# Antibody mutations at an acidic site on a Lactobacillus acyl carrier protein

Covering a carboxylate strips away its water, a cost that a binder must repay with hydrogen bonds or opposite charge. The site studied on this Lactobacillus acyl carrier protein posed that problem repeatedly, with Glu14, Asp16, Asp18, Glu35, Asp39 and Asp42 lying among nonpolar residues such as Pro32, Leu33 and Phe38. All structures and binding outcomes here were predicted by computer, and none was measured in an assay.

Target sequence: MKDKLIEILKENLEIDDDTLRTINSKTILFGPLTETGFDSIDAMAYIAGLRREFNIPNDQNITLDNIISIEATTNWLKEKKYAI

Starting antibody Fv: VH: QVQLKQSGPGLVQPSQSLSITCTVSGFTFTKYSFHWVRQSPGKGLEWLGVIARDGTTTYNTPFTSRLSINKDNSKSQVFFKMNSLQSNDTAIYYCARSYGSYNRVLDYWGQGTLVTVSA VL: DILLTQSPVILSVSPGERVSFSCRASQSIEKFLHWYQQRTNGSPRLLIKYATTVLSGIPSRFSGSGSGTDFTLSINSVESEDIADYYCQQGYSSHVTFGAGTKLELK

Here is the predicted structure of the unmutated complex.
Amino acid sequence: MKDKLIEILKENLEIDDDTLRTINSKTILFGPLTETGFDSIDAMAYIAGLRREFNIPNDQNITLDNIISIEATTNWLKEKKYAI
Amino acid sequence: QVQLKQSGPGLVQPSQSLSITCTVSGFTFTKYSFHWVRQSPGKGLEWLGVIARDGTTTYNTPFTSRLSINKDNSKSQVFFKMNSLQSNDTAIYYCARSYGSYNRVLDYWGQGTLVTVSA
Amino acid sequence: DILLTQSPVILSVSPGERVSFSCRASQSIEKFLHWYQQRTNGSPRLLIKYATTVLSGIPSRFSGSGSGTDFTLSINSVESEDIADYYCQQGYSSHVTFGAGTKLELK
């Protein structure tokens, strides 16, 4: 799951390997004082990638808290039954 | 091959305006914010301002009245304009990029534009 | 503005020696401190971001440490190509600032 979510980040946010290497399962991905520096535009791109990869309907609400980290995203996908 | 290419050297008379174009290639322009930094013997590296990926600008306080940063997404160009130049504005002017809106890591810089304001 | 104080102004060392560059911030900037190298007639080159993350393509002899207010850039075995000015920069506030730089020269 972690490697799949990292690939989604890489493909949809167009970030370099140096930034990707700083991301672990607990890294806070979005916000002004994060080591990633990802903003709300990056969050929307990540969500769009998640919807495509996991076939998440457009009317399914996805909040920042659901996706704030790789761990949070993984837990949310399993809770909602979009991932095993 | 990330590149930030700046317009050539400038000789500027006192009180004139300075314009520099930074043309970029090798990356998705709209994902990045663009900073302007100058370097002079008296003040070292001095941050002038930024245009964020969404077009929002932030200027260093001393320059807010005379600095304008704009961009053209379709041409992958960033435009720097500073008015009312004086001799102490003589410096090398750089454009530099950072990812996103919050990341203030200047990972690639232009070659610099030497601007000389005659005394 | 957040002030960055770099010391010393000049470092003179022999090839193969270890050298350390100091950067002190006027307030906590957490890990939002970045290091640049500038060779004569060149543009600044990013070496280290977020105090400790060494960029791809930077020799392994470079390292960074620190958080809060006190930061160190280290070269564990100086080579002649390392002759340059070194700058720290904070990205904590919306108004970016740079240190005044430290010049590295060989004896």

Residues are numbered sequentially along each chain, without a standard antibody scheme. Each mutant was compared with its parent, the best design up to that point.

## The aromatic contacts and the Asp39–Asp42 patch

The first mutant changed heavy-chain Tyr102 to Trp, light-chain Ser56 to Met and light-chain Tyr92 to Ala. The heavy-chain tyrosine had rested on target Gly31, Pro32 and Gly37 through Asp39, the serine had hydrogen-bonded to target Asp18 and Arg21, and the light-chain tyrosine had touched target Leu33. Computed binding went down. Trp covered fewer residues, Met kept only the backbone hydrogen bond to Asp18 while touching Asp17, and Ala made no stable contact. Any of these losses could have contributed.

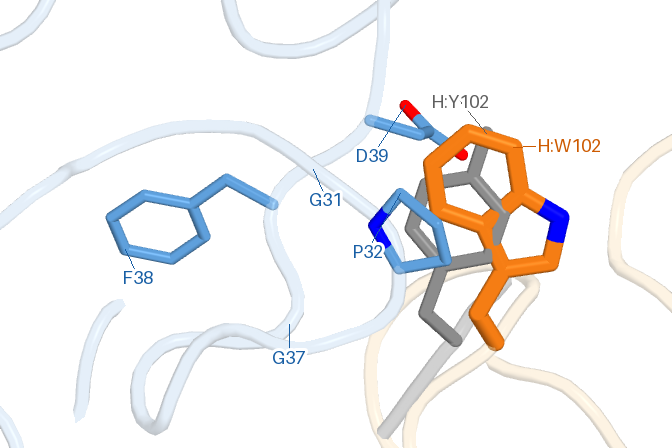
Heavy-chain Tyr102 to Trp near target Pro32, Phe38 and Asp39, with the old side chain gray, the new one orange and target residues blue. Each close-up shows one of several predicted models, with close polar atoms joined by dashes; the text follows the consensus of the predictions, so the two can differ.

Heavy-chain Tyr99, in CDR-H3, was next changed to Asn. Its ring had lain against target Ile15, Phe38 and Asp42, and it had hydrogen-bonded to Asp42 and the Leu13 backbone. The mutant was predicted to bind more weakly. No reliable binding arrangement emerged, perhaps because Asn, although polar, was too short to span these partners.

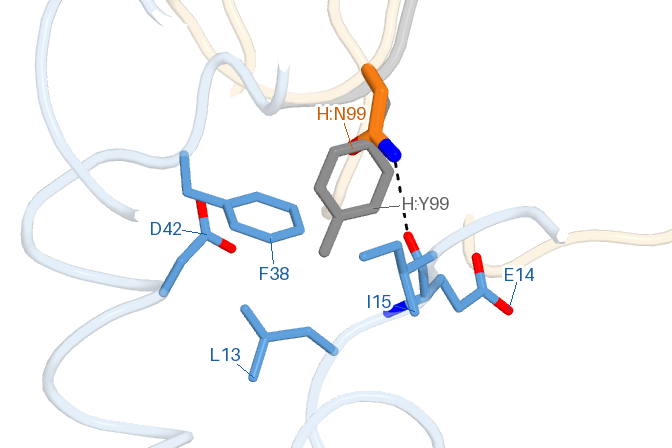
Heavy-chain Tyr99 to Asn, with target Leu13, Ile15, Phe38 and Asp42.

Changing the same heavy-chain Tyr99 to Val exchanged that hydrogen-bonding ring for a small hydrocarbon. The modelled interaction got weaker, and the antibody's placement was again uncertain. Val presumably lacked both the reach and the polar tip for this position.

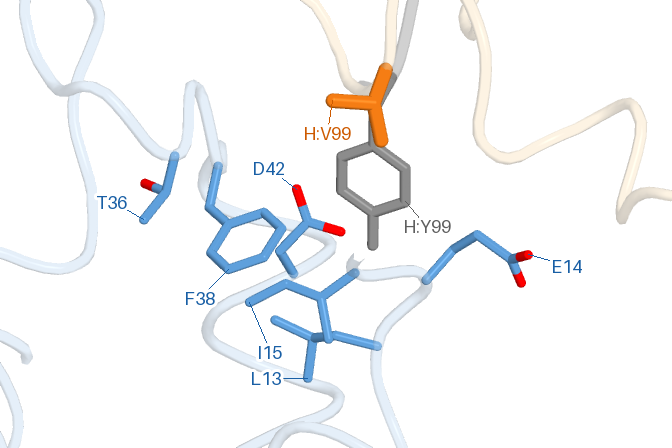
Heavy-chain Tyr99 to Val, with target Leu13, Phe38 and Asp42.

In CDR-H2, heavy-chain Arg53 to Phe replaced a residue that formed salt bridges with target Asp39 and Asp42. This was expected to reduce affinity sharply, and the complex could not be modelled with confidence. A neutral ring probably left both carboxylates poorly compensated.

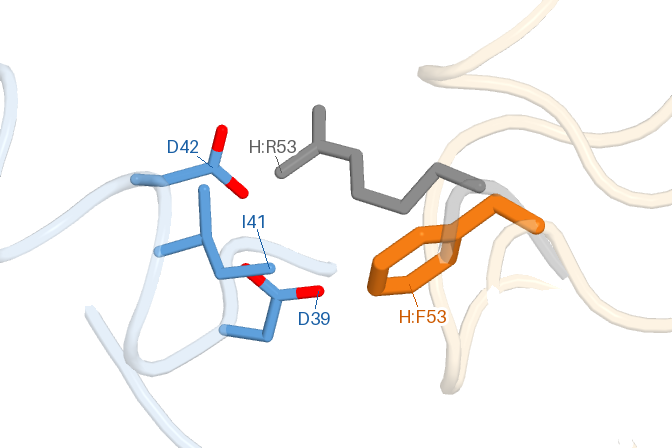
Heavy-chain Arg53 to Phe, with target Asp39, Ile41 and Asp42.

Another mutant combined heavy-chain Tyr99 to Leu, heavy-chain Tyr102 to Val and light-chain Ser56 to Gly. The tyrosines had flanked target Phe38, and the serine had bonded to target Asp18 and Arg21. The modelled interface deteriorated severely, leaving no dependable structure. Two rings and three hydroxyls had been removed together, so no single cause could be assigned.

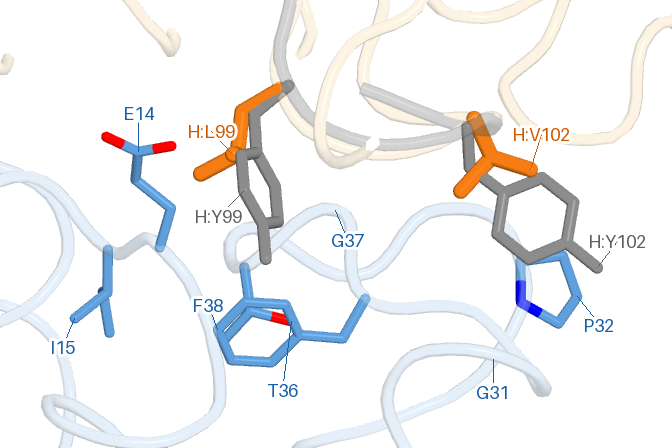
Heavy-chain Tyr99 to Leu and Tyr102 to Val, with target Ile15, Pro32, Gly37 and Phe38.

Heavy-chain Arg53 to Gly was then tested with light-chain Lys31 to Pro and light-chain Leu55 to Val. The original residues had respectively paired with target Asp39 and Asp42, paired with Glu35, and leaned on Asp18. Computed binding fell steeply, and no clear docking position remained. Losing two positive charges against an acidic surface was a plausible cause, although Pro might also have distorted its loop.

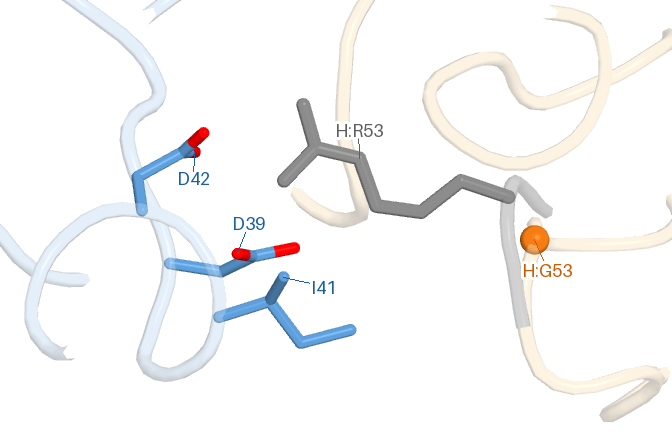
Heavy-chain Arg53 to Gly, with target Asp39, Ile41 and Asp42.

## The heavy-chain loops from Glu14 to Asp42

The starting design next received heavy-chain Thr28 to Asn and heavy-chain Tyr99 to Arg. The threonine had touched and hydrogen-bonded to target Glu14, while the tyrosine had linked the target's Leu13 backbone to Asp42. The pair was predicted to bind more tightly and became the parent.

Arg formed a salt bridge with Asp42 and a hydrogen bond to the Glu14 backbone, and Asn bonded to Glu14 through its own backbone. Heavy-chain Tyr32 gained contact with Glu14, whereas heavy-chain Tyr102 lost target Gly37 and Phe38. A long, positive side chain plausibly suited this acidic stretch, but neither mutation was tested alone.

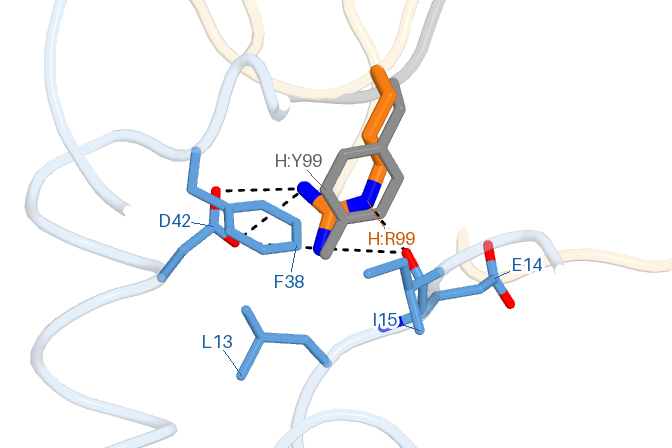
Heavy-chain Tyr99 to Arg, with target Leu13, Glu14, Phe38 and Asp42.

Heavy-chain Gly100 to Ala added a methyl group where the loop only grazed target Gly37 and Asp39. The modelled interaction became much weaker. Ala pressed against Asp39, but heavy-chain Ser101 lost its backbone hydrogen bond to that residue, and heavy-chain Tyr32 lost its hold on target Glu14. The loop probably needed the small size or flexibility of glycine.

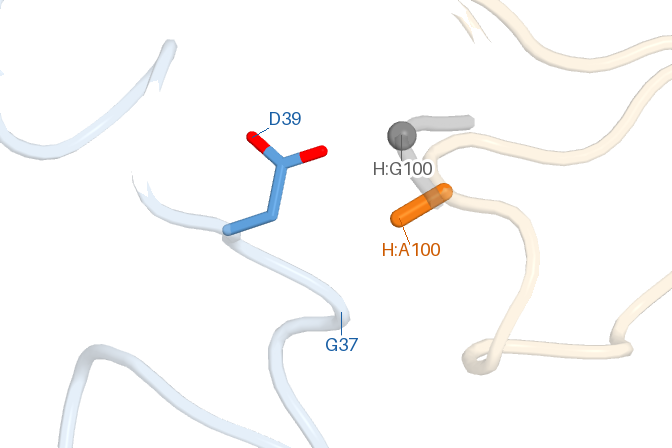
Heavy-chain Gly100 to Ala, with target Gly37 and Asp39.

Heavy-chain Arg99 to Lys was paired with light-chain Tyr92 to Leu. The arginine had joined target Asp42 and the Glu14 backbone, and the tyrosine had covered target Leu33. These mutations were expected to reduce affinity. Lys held Glu14 but made no salt bridge with Asp42, and Leu scarcely reached Leu33. Positive charge alone may have been insufficient without arginine's broad guanidinium group, though the missing ring could also explain the decline.

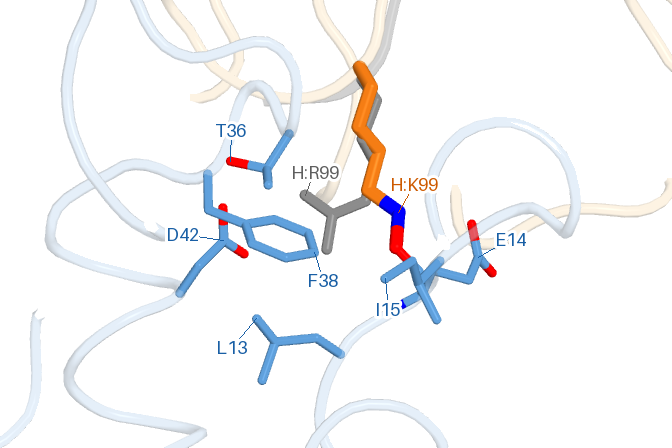
Heavy-chain Arg99 to Lys, with target Glu14, Phe38 and Asp42.

## The Pro32–Gly37 loop

Heavy-chain Tyr102 to Arg and Asn103 to Pro altered neighbors that had, respectively, lain on target Gly31, Pro32 and Asp39 and brushed Thr36 and Gly37. The modelled interface deteriorated. Arg made only marginal contact with Pro32, the new proline made no lasting contact, and heavy-chain Lys31 no longer rested on target Glu14. Added charge apparently did not make up for the lost ring, although the proline may have shared responsibility.

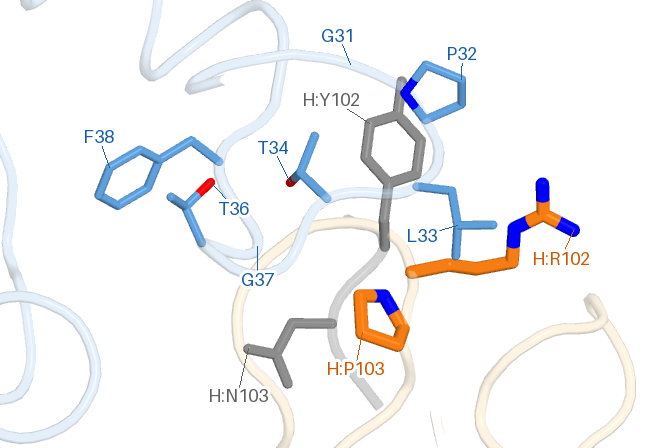
Heavy-chain Tyr102 to Arg and Asn103 to Pro, with target Gly31, Pro32, Thr36 and Gly37.

Light-chain Glu30 to Arg reversed the charge of a CDR-L1 residue with no consistent target contact. Computed binding was essentially unchanged, and the parent was retained. Arg hydrogen-bonded to the target's Leu33 backbone, but heavy-chain Tyr32 released target Glu14, and heavy-chain Arg99 switched from the Glu14 backbone to that of Leu13. The gains and losses may have cancelled.

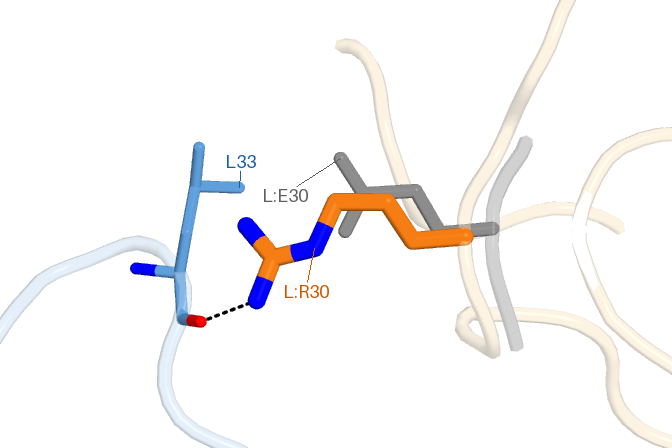
Light-chain Glu30 to Arg, with target Leu33.

Heavy-chain Tyr102 to Leu and Asn103 to Leu revisited the ring over target Pro32 and its neighbor beside target Gly37. This mutant was predicted to bind far more weakly and gave no trustworthy complex. Hydrophobicity alone seemed insufficient here, although the two mutations could not be separated.

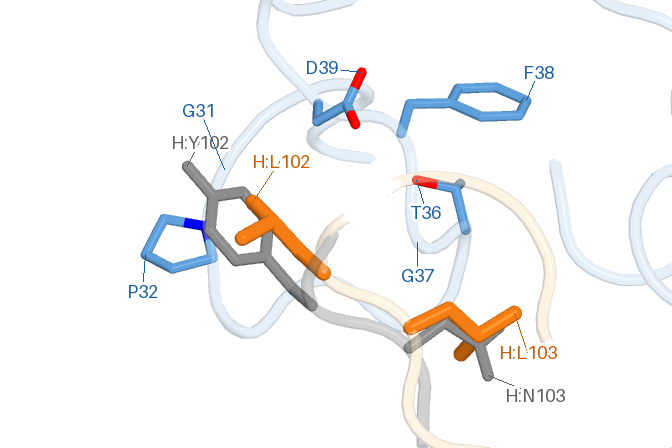
Heavy-chain Tyr102 to Leu and Asn103 to Leu, with target Pro32, Gly37 and Asp39.

## Contacts around Glu14, Glu35 and Asp39

Heavy-chain Asn28 to Thr restored the starting residue and was combined with heavy-chain Val105 to Leu. The asparagine had bonded to target Glu14 through its backbone, while the valine had no regular target contact. Computed binding went up, and both mutations were carried forward. Thr added a side-chain hydrogen bond to Glu14, although heavy-chain Tyr32 stopped packing there. The hydroxyl offered a likely explanation, but an indirect effect of Leu, which also stayed clear of the target, remained possible.

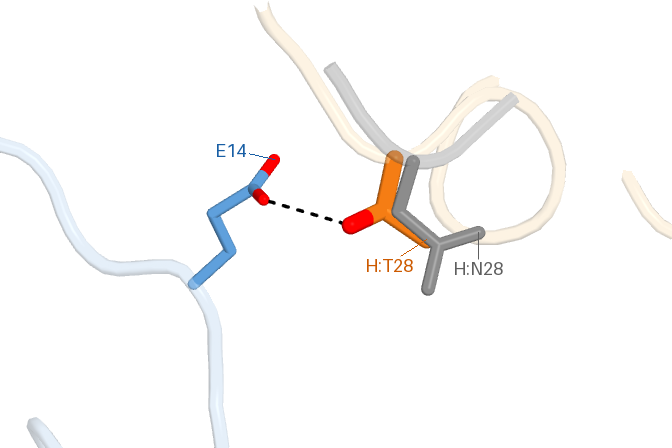
Heavy-chain Asn28 to Thr, with target Glu14.

Light-chain Thr53 to Gln lengthened a CDR-L2 residue that lightly touched target Thr22. The modelled interface improved, making this the new parent. Gln hydrogen-bonded to target Glu35, presumably because its amide could reach farther than the hydroxyl. That gain appeared to outweigh a lost salt bridge between light-chain Lys49 and target Asp16.

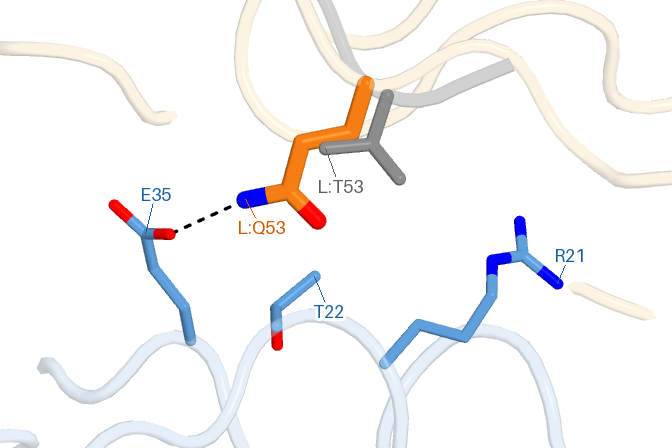
Light-chain Thr53 to Gln, with target Arg21, Thr22 and Glu35.

Heavy-chain Asp54 to Val, heavy-chain Ser101 to Asn and light-chain Glu30 to Arg were introduced together. Neither acidic residue had made a persistent contact, whereas the serine had touched target Asp39 and bonded to it through backbone and side chain. The combination was expected to enhance affinity and was kept.

Asn preserved both hydrogen bonds, Val grazed target Ile41, and Arg brushed target Leu33. Heavy-chain Arg99 gained contact with target Gly37, and light-chain Tyr50 bonded to the target's Thr34 backbone. Removing two negative charges may have eased repulsion, but the light-chain mutation had been neutral alone in an earlier parent, and individual contributions were unresolved.

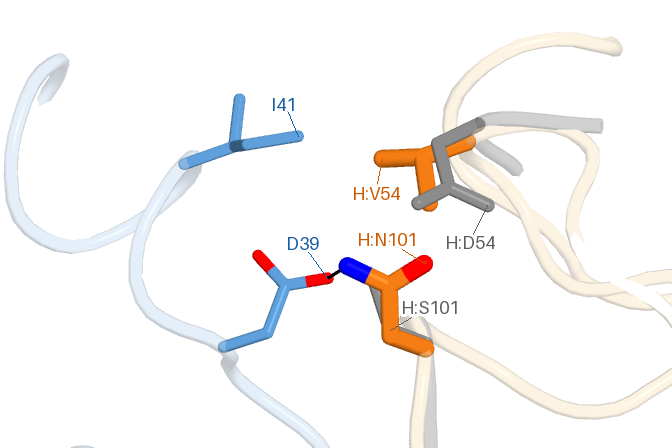
Heavy-chain Ser101 to Asn and Asp54 to Val, with target Asp39 and Ile41.

## The resulting interface

This last mutant was the best design overall, with a confidently modelled interface and much stronger predicted binding than the starting antibody. It differed from the start by heavy-chain Val54, Arg99, Asn101 and Leu105, and light-chain Arg30 and Gln53.

Final Fv sequence: VH: QVQLKQSGPGLVQPSQSLSITCTVSGFTFTKYSFHWVRQSPGKGLEWLGVIARVGTTTYNTPFTSRLSINKDNSKSQVFFKMNSLQSNDTAIYYCARSRGNYNRLLDYWGQGTLVTVSA VL: DILLTQSPVILSVSPGERVSFSCRASQSIRKFLHWYQQRTNGSPRLLIKYATQVLSGIPSRFSGSGSGTDFTLSINSVESEDIADYYCQQGYSSHVTFGAGTKLELK

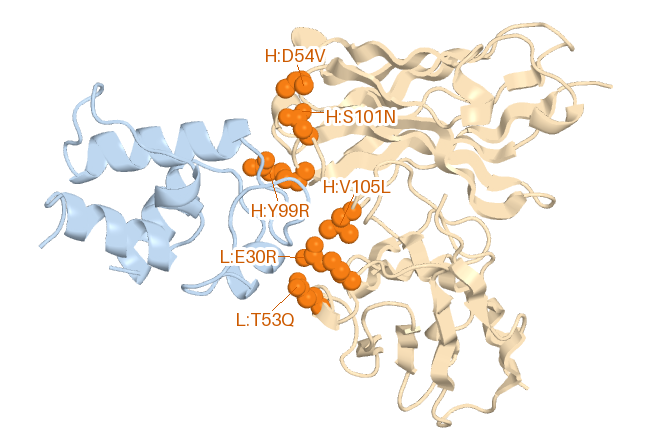
The final complex, with the target pale blue, the antibody pale orange and side chains that differ from the start as orange spheres.

The predictions favored an interface centered on target Asp39 and Asp42, met by heavy-chain Arg53 and Arg99 and a hydrogen-bond donor at heavy-chain position 101. Heavy-chain Gly100 suited the close approach of the loop, and heavy-chain Tyr102 was retained over target Pro32. Around this center, the preferred design placed heavy-chain Thr28 at target Glu14, light-chain Lys31 and Gln53 at Glu35, light-chain Ser56 at Asp18, and light-chain Phe32 and Tyr92 on Leu33. Of these outer positions, only light-chain Gln53 was supported by a single mutation.

The predictions disfavored losing the charge at heavy-chain position 53, shortening the side chain at 99 and adding even a methyl group at 100. Every combination that replaced heavy-chain Tyr102 or light-chain Tyr92 also lowered computed binding. Overall, the models favored positive charges and hydrogen-bond donors that reached specific carboxylates, with aromatic rings kept over the nonpolar patches.